# A minibinder on a Myxococcia NAD(P)-binding domain

The binder covers a largely nonpolar stretch of helices and loops, edged with arginines, on an NAD(P)-binding domain-containing protein from Myxococcia. It is an 81-residue minibinder that meets this surface with two helices. All structures and binding changes here are computed predictions, and none is confirmed by measurement.

Target sequence: MRVFVAGATGATGAVFVPLAAARGHELRLHVRPQTAARHAFGQDPRAQVLDLADHDALDAAVRGCDAVVSLVGTMRARFGAGDTYESADIGSTRQLVEAAKREGVSRFLLLSSFGAGGMGAYLKMKGECERIVREAPGLRWTIFRPAALVSPEGEAGGAHGKREVPAVAVAAGALMRRLPGLRDMADDWRPIPLEVLATAMVAVLETPRDNCILSGRDLWPLGGA

Starting binder: DDDDDDDDDAIDYILGMAPIFFEQLSRQIRKHLSASSGSSSSSASSLLIILLMIVESIYSFIEFAAYVIEKANDDDDDDDD

This is the structural model for those sequences.
Amino acid sequence: MRVFVAGATGATGAVFVPLAAARGHELRLHVRPQTAARHAFGQDPRAQVLDLADHDALDAAVRGCDAVVSLVGTMRARFGAGDTYESADIGSTRQLVEAAKREGVSRFLLLSSFGAGGMGAYLKMKGECERIVREAPGLRWTIFRPAALVSPEGEAGGAHGKREVPAVAVAAGALMRRLPGLRDMADDWRPIPLEVLATAMVAVLETPRDNCILSGRDLWPLGGA
Amino acid sequence: DDDDDDDDDAIDYILGMAPIFFEQLSRQIRKHLSASSGSSSSSASSLLIILLMIVESIYSFIEFAAYVIEKANDDDDDDDD
Repeated sequence: MRVFVAGATGATGAVFVPLAAARGHELRLHVRPQTAARHAFGQDPRAQVLDLADHDALDAAVRGCDAVVSLVGTMRARFGAGDTYESADIGSTRQLVEAAKREGVSRFLLLSSFGAGGMGAYLKMKGECERIVREAPGLRWTIFRPAALVSPEGEAGGAHGKREVPAVAVAAGALMRRLPGLRDMADDWRPIPLEVLATAMVAVLETPRDNCILSGRDLWPLGGA
Repeated sequence: DDDDDDDDDAIDYILGMAPIFFEQLSRQIRKHLSASSGSSSSSASSLLIILLMIVESIYSFIEFAAYVIEKANDDDDDDDD
């Protein structure tokens, strides 16, 4: 498939992009102009250096794609000057959905968060991004709601990578897996490796799950765990 | 003290997630109690299962929170677009 990827320079993009490319998908990677000036990613031949508010440039980059994948996610502490959730995440989602509509791209994958639409600025922002996607007429969307994401660095040698689990917690976990609702709840809150999430997203690109919200209980099986 | 701002955002996120977690746990406990009210199961067995539900669920939430705080303290180089 030909896929336009927003947020490709982030931690999720660093795992998703190689996996999707290894599956033979043709990727168009969005890169902001200031990021391209500062980062080797701007030299990638798949890079589409543009501001998402530049409708003509965005439309040209999205034209002929089979799907749009949005991996955009900004924590407040990493905002640049003048950035807010409105100008960063919500604005980006709106621009991507409108470009997909203008160019006739019906498939849209959105990285969201477990608890989207809940209390707090971050969860309210994710809820608004979901609403923009869900309410777009004719869009075949899939929303991904992981709770916590574990980067490859965190798995490979972080302090939490060697955490001992008490015997009582092991026994309680085994019991919870036998109770249907509890297994699903445990999977929804269990931290998800970025490789599991990225594998699940590639699987949904290849076998569509239209108008679905996927949480950890769905993502673990799709990611091959 | 820039690290304090990152920790505040992570704490606010965890606090926003906490009500969702406890509502889910409460629903599961009520579901278990409803299922056992129609059976001959002993009260001690039900209480033990509820206790294990609480212990495992709280451990899972603590693990979630620990990852969120650790990620916030990764003063990094991600996509600062």

Each round makes one or more replacements in the binder and compares the result with the current lead, which at first is the starting design.

## The target's Trp189 patch and Arg78 edge

Round 1 combines Met17Phe and Ser57Asp. Binder Met17 rests against the target's Phe114, Leu123 and Trp189, while Ser57 grazes target Met185. Following these replacements, the target is predicted to be bound far worse than by the current lead. No reliable binding arrangement emerges. A rigid ring may crowd the methionine's site, or a new charge may suit its nonpolar surroundings poorly.

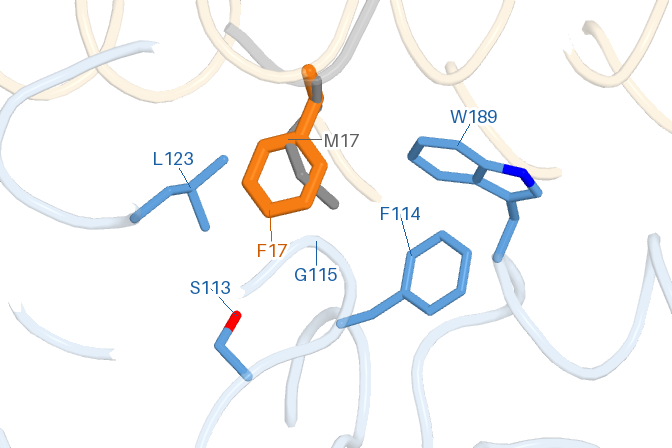
Met17Phe near target Phe114, Leu123 and Trp189, with the old side chain gray, the new one orange and target residues blue. The close-ups each come from a single predicted structure, whose polar contacts are dashed; the discussion ignores those that don't recur across predictions.

Round 2 modifies the binder through Asp76Pro, at a residue that only brushes target Arg78. Predicted affinity holds about steady. The proline makes no lasting contact, suggesting that this end of helix 2 contributes little. The lead is unchanged.

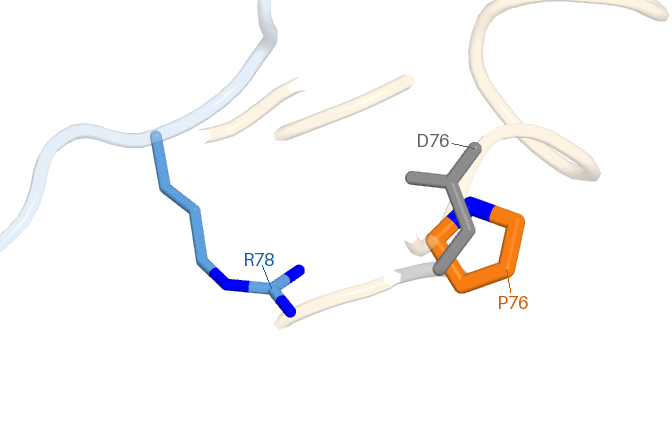
Asp76Pro beside target Arg78.

Round 3 tests Phe21Glu, where the binder's ring lies against target Met185 and Trp189. Should it be adopted, the target is expected to be held far more weakly. The variant has no dependable placement, probably because burying a carboxylate against these nonpolar side chains is costly.

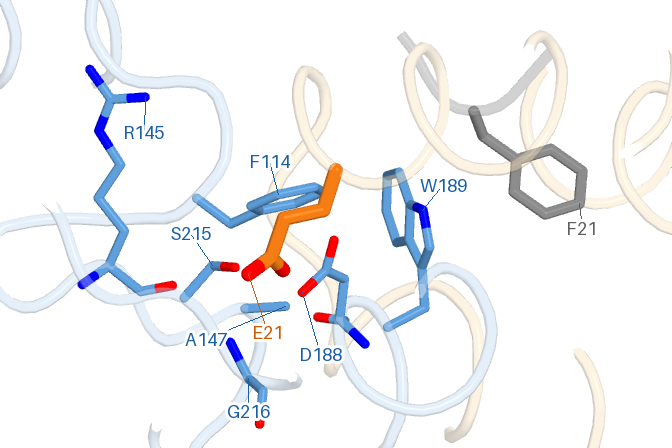
Phe21Glu, laid onto the earlier design's pose, with target Phe114, Ala147, Asp188 and Trp189.

Round 4 replaces the same ring with Phe21Ile. The predicted consequence is that binding roughly holds. Isoleucine keeps target Trp189 but loses Met185, and the binder resettles, bringing its Ser60 against Trp189 and its Tyr67 into a hydrogen bond with target Arg163. A smaller nonpolar residue seems adequate here, though the lead keeps Phe21.

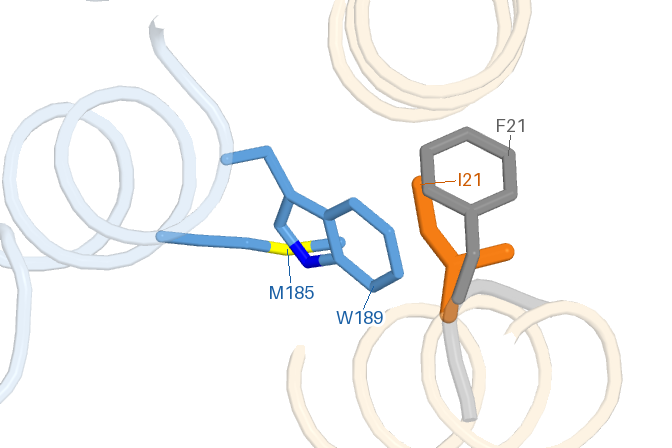
Phe21Ile with target Met185 and Trp189.

## Where the two helices meet the target

Round 5 introduces Ser60Phe at a serine with no persistent target contact. This binder is predicted to outbind the current lead. The ring settles against target Ala186, Trp189 and Arg190, and as the binder adjusts, its Tyr67 reaches target Ala148. Phenylalanine likely buries surface that serine is too short to cover. This variant becomes the lead.

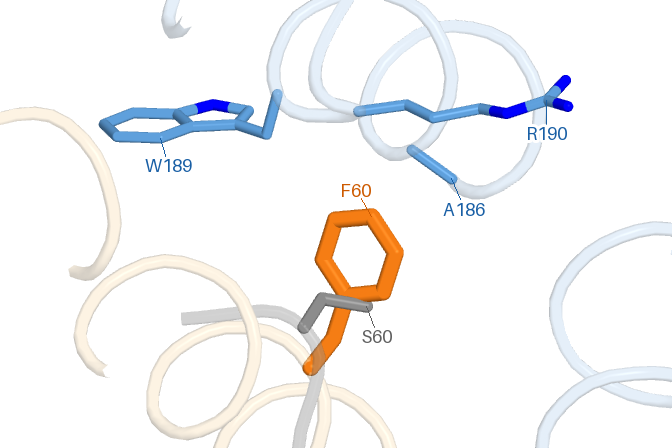
Ser60Phe with target Ala186, Trp189 and Arg190.

Round 6 brings Phe21Met, Phe60Tyr, Phe64Trp and Glu70Asp. All three binder rings touch target Trp189, Phe64 also meets target Ala147, and Glu70 skims target His160. The predicted bottom line is much poorer binding, with no trustworthy complex. Extra bulk at 60 and 64 may overfill the interface, but no replacement can be singled out.

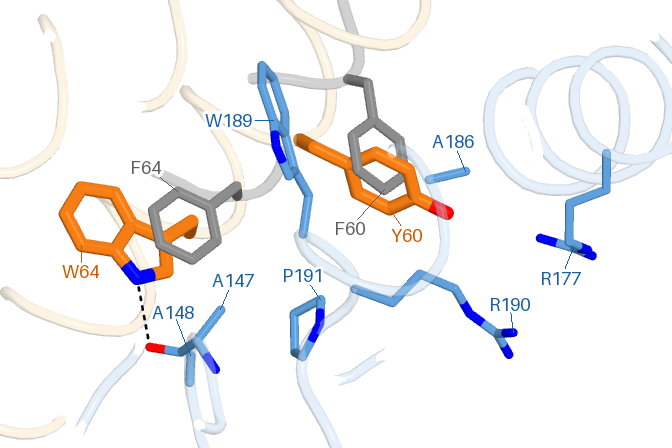
Phe60Tyr and Phe64Trp near target Ala147, Ala186, Trp189 and Arg190.

Round 7 makes Leu25His, at a leucine in marginal contact with target Met185. Afterward, the target is predicted to be bound worse. Histidine does lean on Met185, but the binder moves, its Phe21 losing that methionine and its Phe61 losing target Trp189. The new contact appears to displace more useful ones.

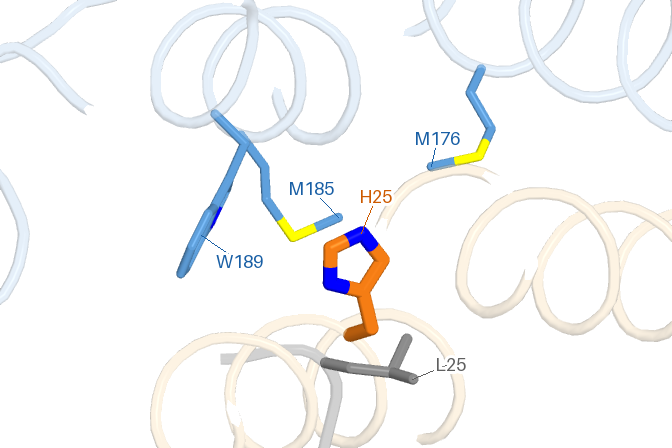
Leu25His with target Met176, Met185 and Trp189.

Round 8 pairs Tyr13Gln with Gln24Met. Binder Tyr13 sits against target Tyr122 and Leu123, while Gln24 touches target Met185 and hydrogen-bonds to Trp189. With this modification, computed affinity falls sharply, and the binder finds no convincing position. Losing the aromatic ring, the hydrogen bond or both could account for it.

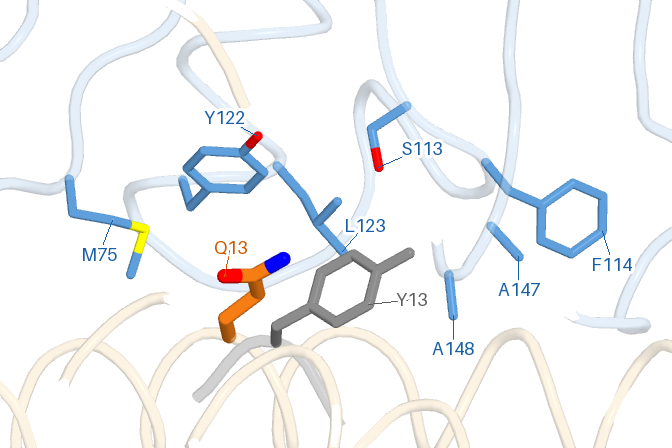
Tyr13Gln near target Ser113, Tyr122, Leu123 and Ala147.

Round 9 combines Tyr13Gln, Phe21Tyr, Leu25Lys and Glu70Tyr. The old residues touch, respectively, the target's Tyr122 and Leu123, its Met185 and Trp189, and, lightly, its Met185 and its His160. Should these be adopted, the modelled hold on the target is far weaker. The binding geometry is uncertain. Besides removing the ring at 13, the set adds polar groups to the nonpolar face of helix 1, a plausible further cost.

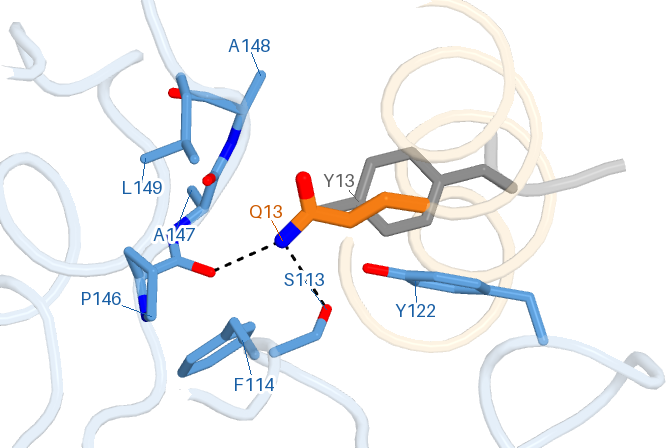
Tyr13Gln near target Ser113, Phe114, Tyr122 and Ala147.

Round 10 joins Phe21Ile, at the contact with target Met185 and Trp189, to Leu52Trp, at a leucine grazing target Leu175. The predicted consequence is that binding worsens greatly, leaving no credible arrangement. Since Phe21Ile was tolerated earlier, suspicion falls on the bulky tryptophan, although that earlier test lacked the binder's Phe60.

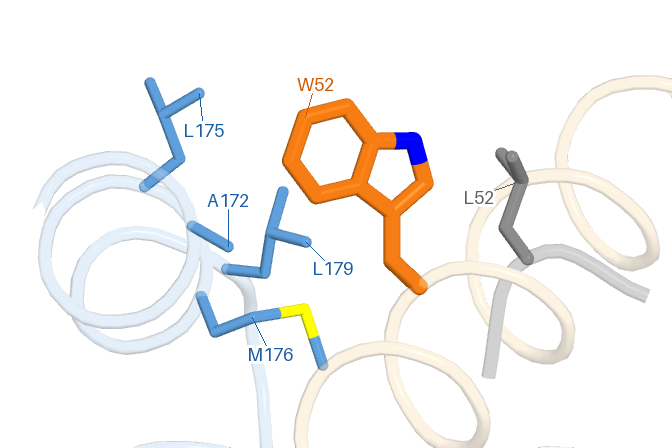
Leu52Trp near target Ala172, Leu175, Met176 and Leu179.

## The target's loops and the rim of the site

Round 11 tests Tyr67Glu. The tyrosine lies along target Ala148, Leu149, Val150 and Pro191, hydrogen-bonding to the Leu149 backbone. The new binder is predicted to roughly match the current lead. Glutamate gives up Leu149 but adds a hydrogen bond to target His160 and a salt bridge to Arg163, while a shift takes binder Phe60 off target Trp189. Gains and losses seem to cancel, and the lead keeps Tyr67.

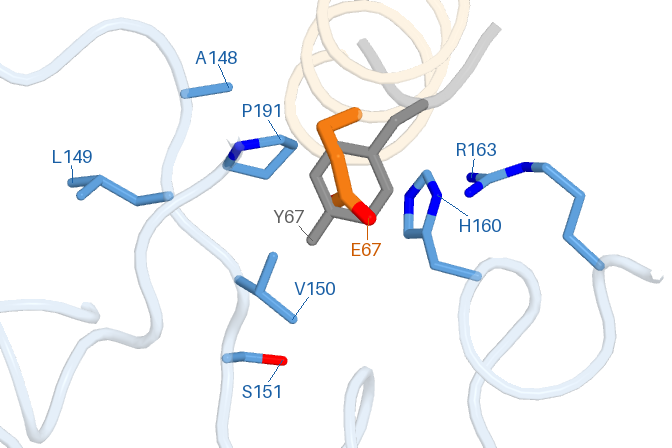
Tyr67Glu with target Leu149, Val150, His160, Arg163 and Pro191.

Round 12 combines Asp1Trp, at a terminus with no stable target contact, and Phe60Ala, at the ring touching target Ala186, Trp189 and Arg190. The computed bottom line is poorer binding. Neither new residue engages the target consistently, and the binder shifts. Losing the ring is the likelier cause, in line with round 5.

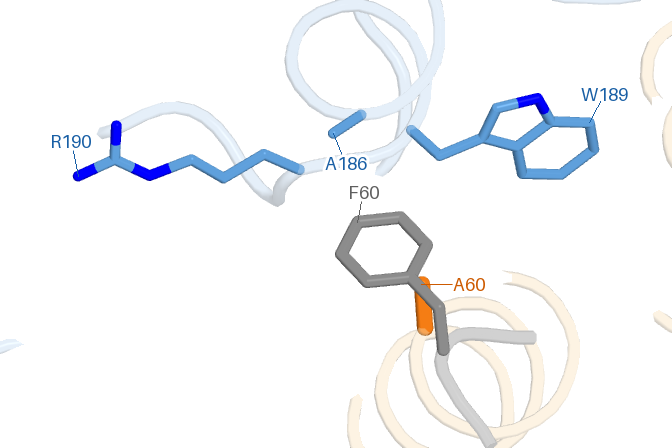
Phe60Ala with target Ala186, Trp189 and Arg190.

Round 13 makes Asp12Gln and Lys71Ile. Binder Asp12 brushes target Gly120, Ala121 and Tyr122, and Lys71 brushes target Leu149 and Ser151. Following the pair, the target is expected to be bound worse. Gln12 just reaches target Met119, Ile71 has no regular partner, and binder Phe60 slips away from target Trp189 and Arg190. That slip may be the cost, though the local contacts do not explain it.

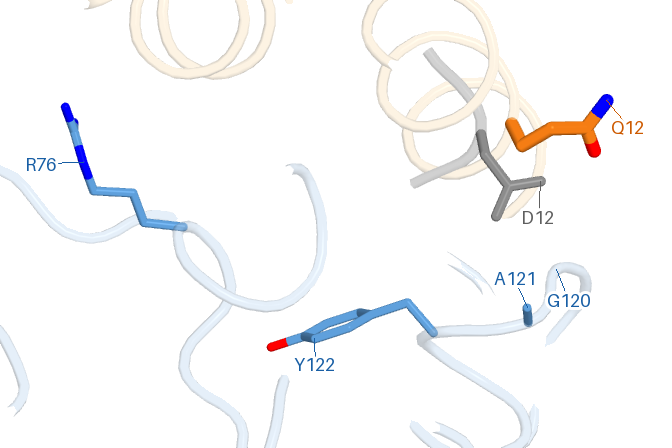
Asp12Gln near target Gly120, Ala121 and Tyr122.

Round 14 brings Tyr13Gln, Glu56Arg, Ser57Thr and Asp76Glu. Binder Tyr13 meets target Tyr122 and Leu123, and Glu56 meets target Ala172 and Met176. Ser57 skims target Met176 and Leu182, and Asp76 skims Arg78. Predicted affinity falls steeply, and no placement is reliable. Every variant carrying Tyr13Gln fares this way, which implicates the lost tyrosine, though it is never replaced alone.

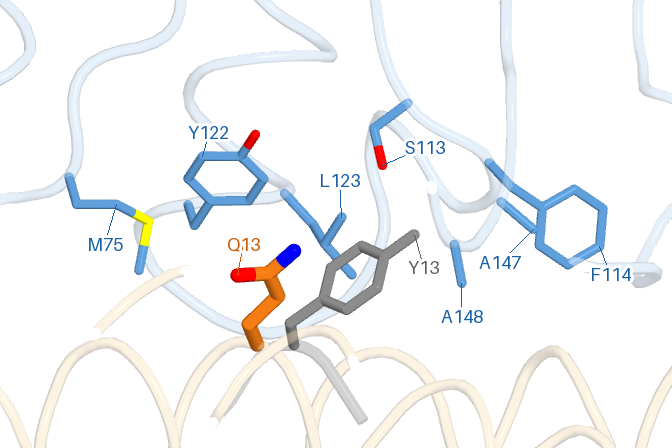
Tyr13Gln near target Met75, Ser113, Tyr122 and Leu123.

Round 15 pairs Tyr59Leu with Lys71Glu. In the current lead, Tyr59 has no consistent target partner and Lys71 grazes target Leu149 and Ser151. Should both be adopted, the target is predicted to be held far more tightly. Leu59 also makes no lasting contact, and Glu71 lightly touches target Leu149 and Arg163. Binder Glu63 gains target Ala169, while Tyr67 loses its packing against Leu149. An acid may suit the neighborhood of Arg163 better than lysine does, but these modest changes hardly explain so large a gain. Both replacements enter the lead.

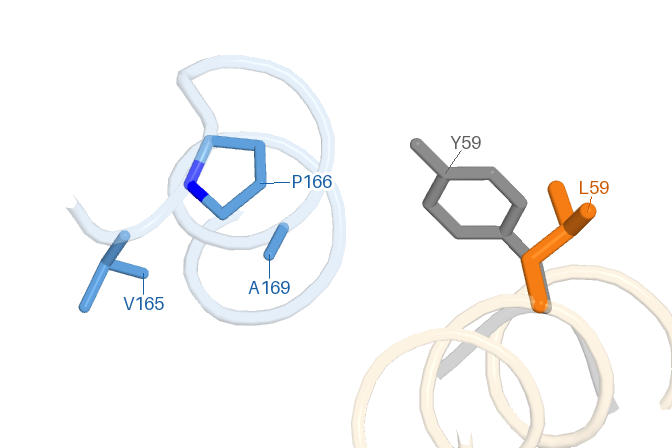
Tyr59Leu near target Val165, Pro166 and Ala169.

## The target's methionines and Arg76

Round 16 tests Phe21Trp, where the binder's ring now touches target Met176, Met185 and Trp189. The predicted consequence is that binding worsens. Tryptophan retains only Trp189. The binder repositions and makes new contacts, but its Ile20 leaves target Trp189 and its Asp9 loses a hydrogen bond to the target's Ala77 backbone. The indole is probably too large for a site that accommodates phenylalanine or isoleucine.

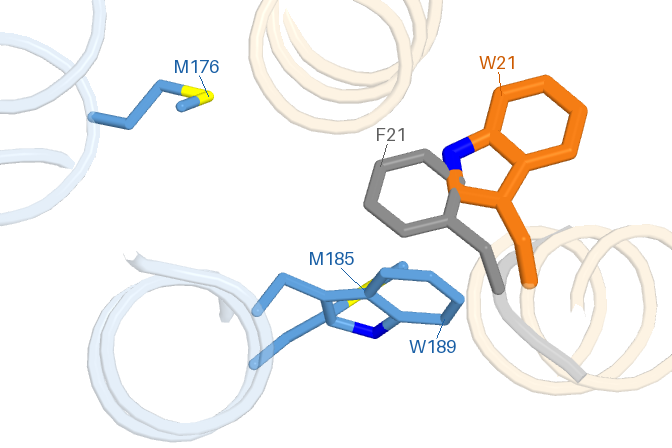
Phe21Trp with target Met176, Met185 and Trp189.

Round 17 combines Asp9Glu, Gly16Asp, Glu56Ala and Asp75Arg. Binder Asp9 forms a salt bridge with target Arg76 and a hydrogen bond to the Ala77 backbone, and Gly16 grazes target Met119 and Leu123. Glu56 lies against target Leu175 and Leu179, and Asp75 pairs with Arg78. This binder is predicted to outbind the current lead. Glu9 loses the salt bridge but rests against target Met75 and Arg76, hydrogen-bonding to the Arg76 and Ala77 backbones. Asp16 meets Met119, Ala56 keeps Leu175, and Arg75 only brushes Arg78. Longer reach at 9 and removal of a charge beside the leucines may both help, though credit cannot be divided. All four are kept.

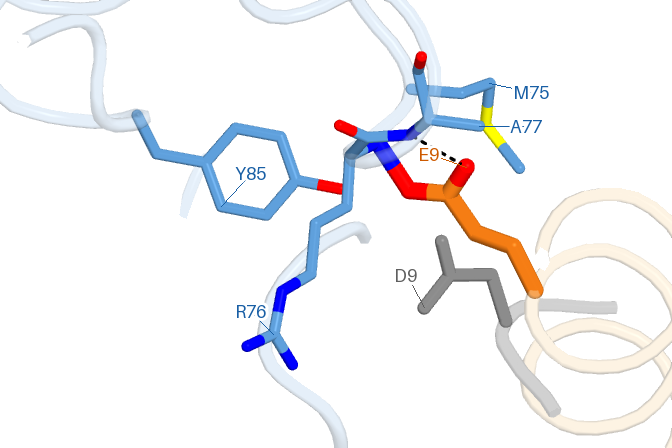
Asp9Glu with target Met75, Arg76, Ala77 and Tyr85.

## The resulting complex

The round 17 design is the best overall, predicted to bind far better than the start, with a confidently modelled interface. It carries Asp9Glu, Gly16Asp, Glu56Ala, Tyr59Leu, Ser60Phe, Lys71Glu and Asp75Arg.

Final binder: DDDDDDDDEAIDYILDMAPIFFEQLSRQIRKHLSASSGSSSSSASSLLIILLMIVASILFFIEFAAYVIEEANDRDDDDDD

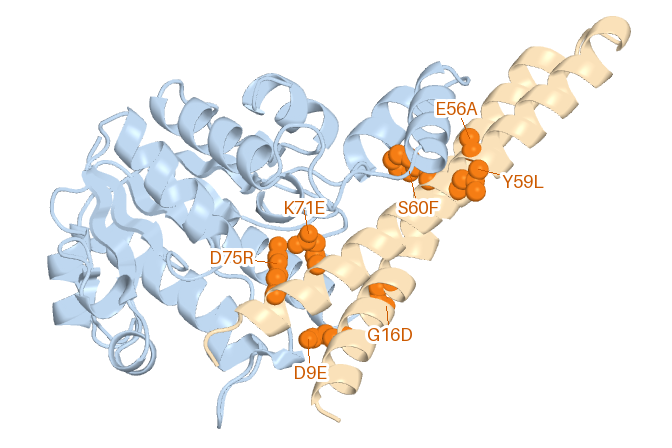
The whole final complex, with the target pale blue, the binder pale orange and side chains that differ from the start as orange spheres.

## What this target wants

The predictions favor a nonpolar cluster around target Trp189, built from binder Met17, Ile20, Phe21, Phe60 and Phe64, with Gln24 adding a hydrogen bond. Phenylalanine at 60 is the clearest individual gain, and position 21 suits a medium-sized nonpolar side chain. Binder Tyr13 appears worth keeping, since it lies against target Tyr122 and hydrogen-bonds to Ser113 and the Ala147 backbone.

At the rim, the predictions favor glutamates at binder positions 9 and 71, near target Arg76 and Arg163, along with Asp16, Ala56, Leu59 and Arg75, though each is supported only as part of a group. Position 67 accepts tyrosine or glutamate, and 76 tolerates proline.

The predictions argue against glutamate or tryptophan at 21 and histidine at 25. Less certainly, they disfavor glutamine at 13, alanine at 60 and bulkier side chains at 17, 52 and 64.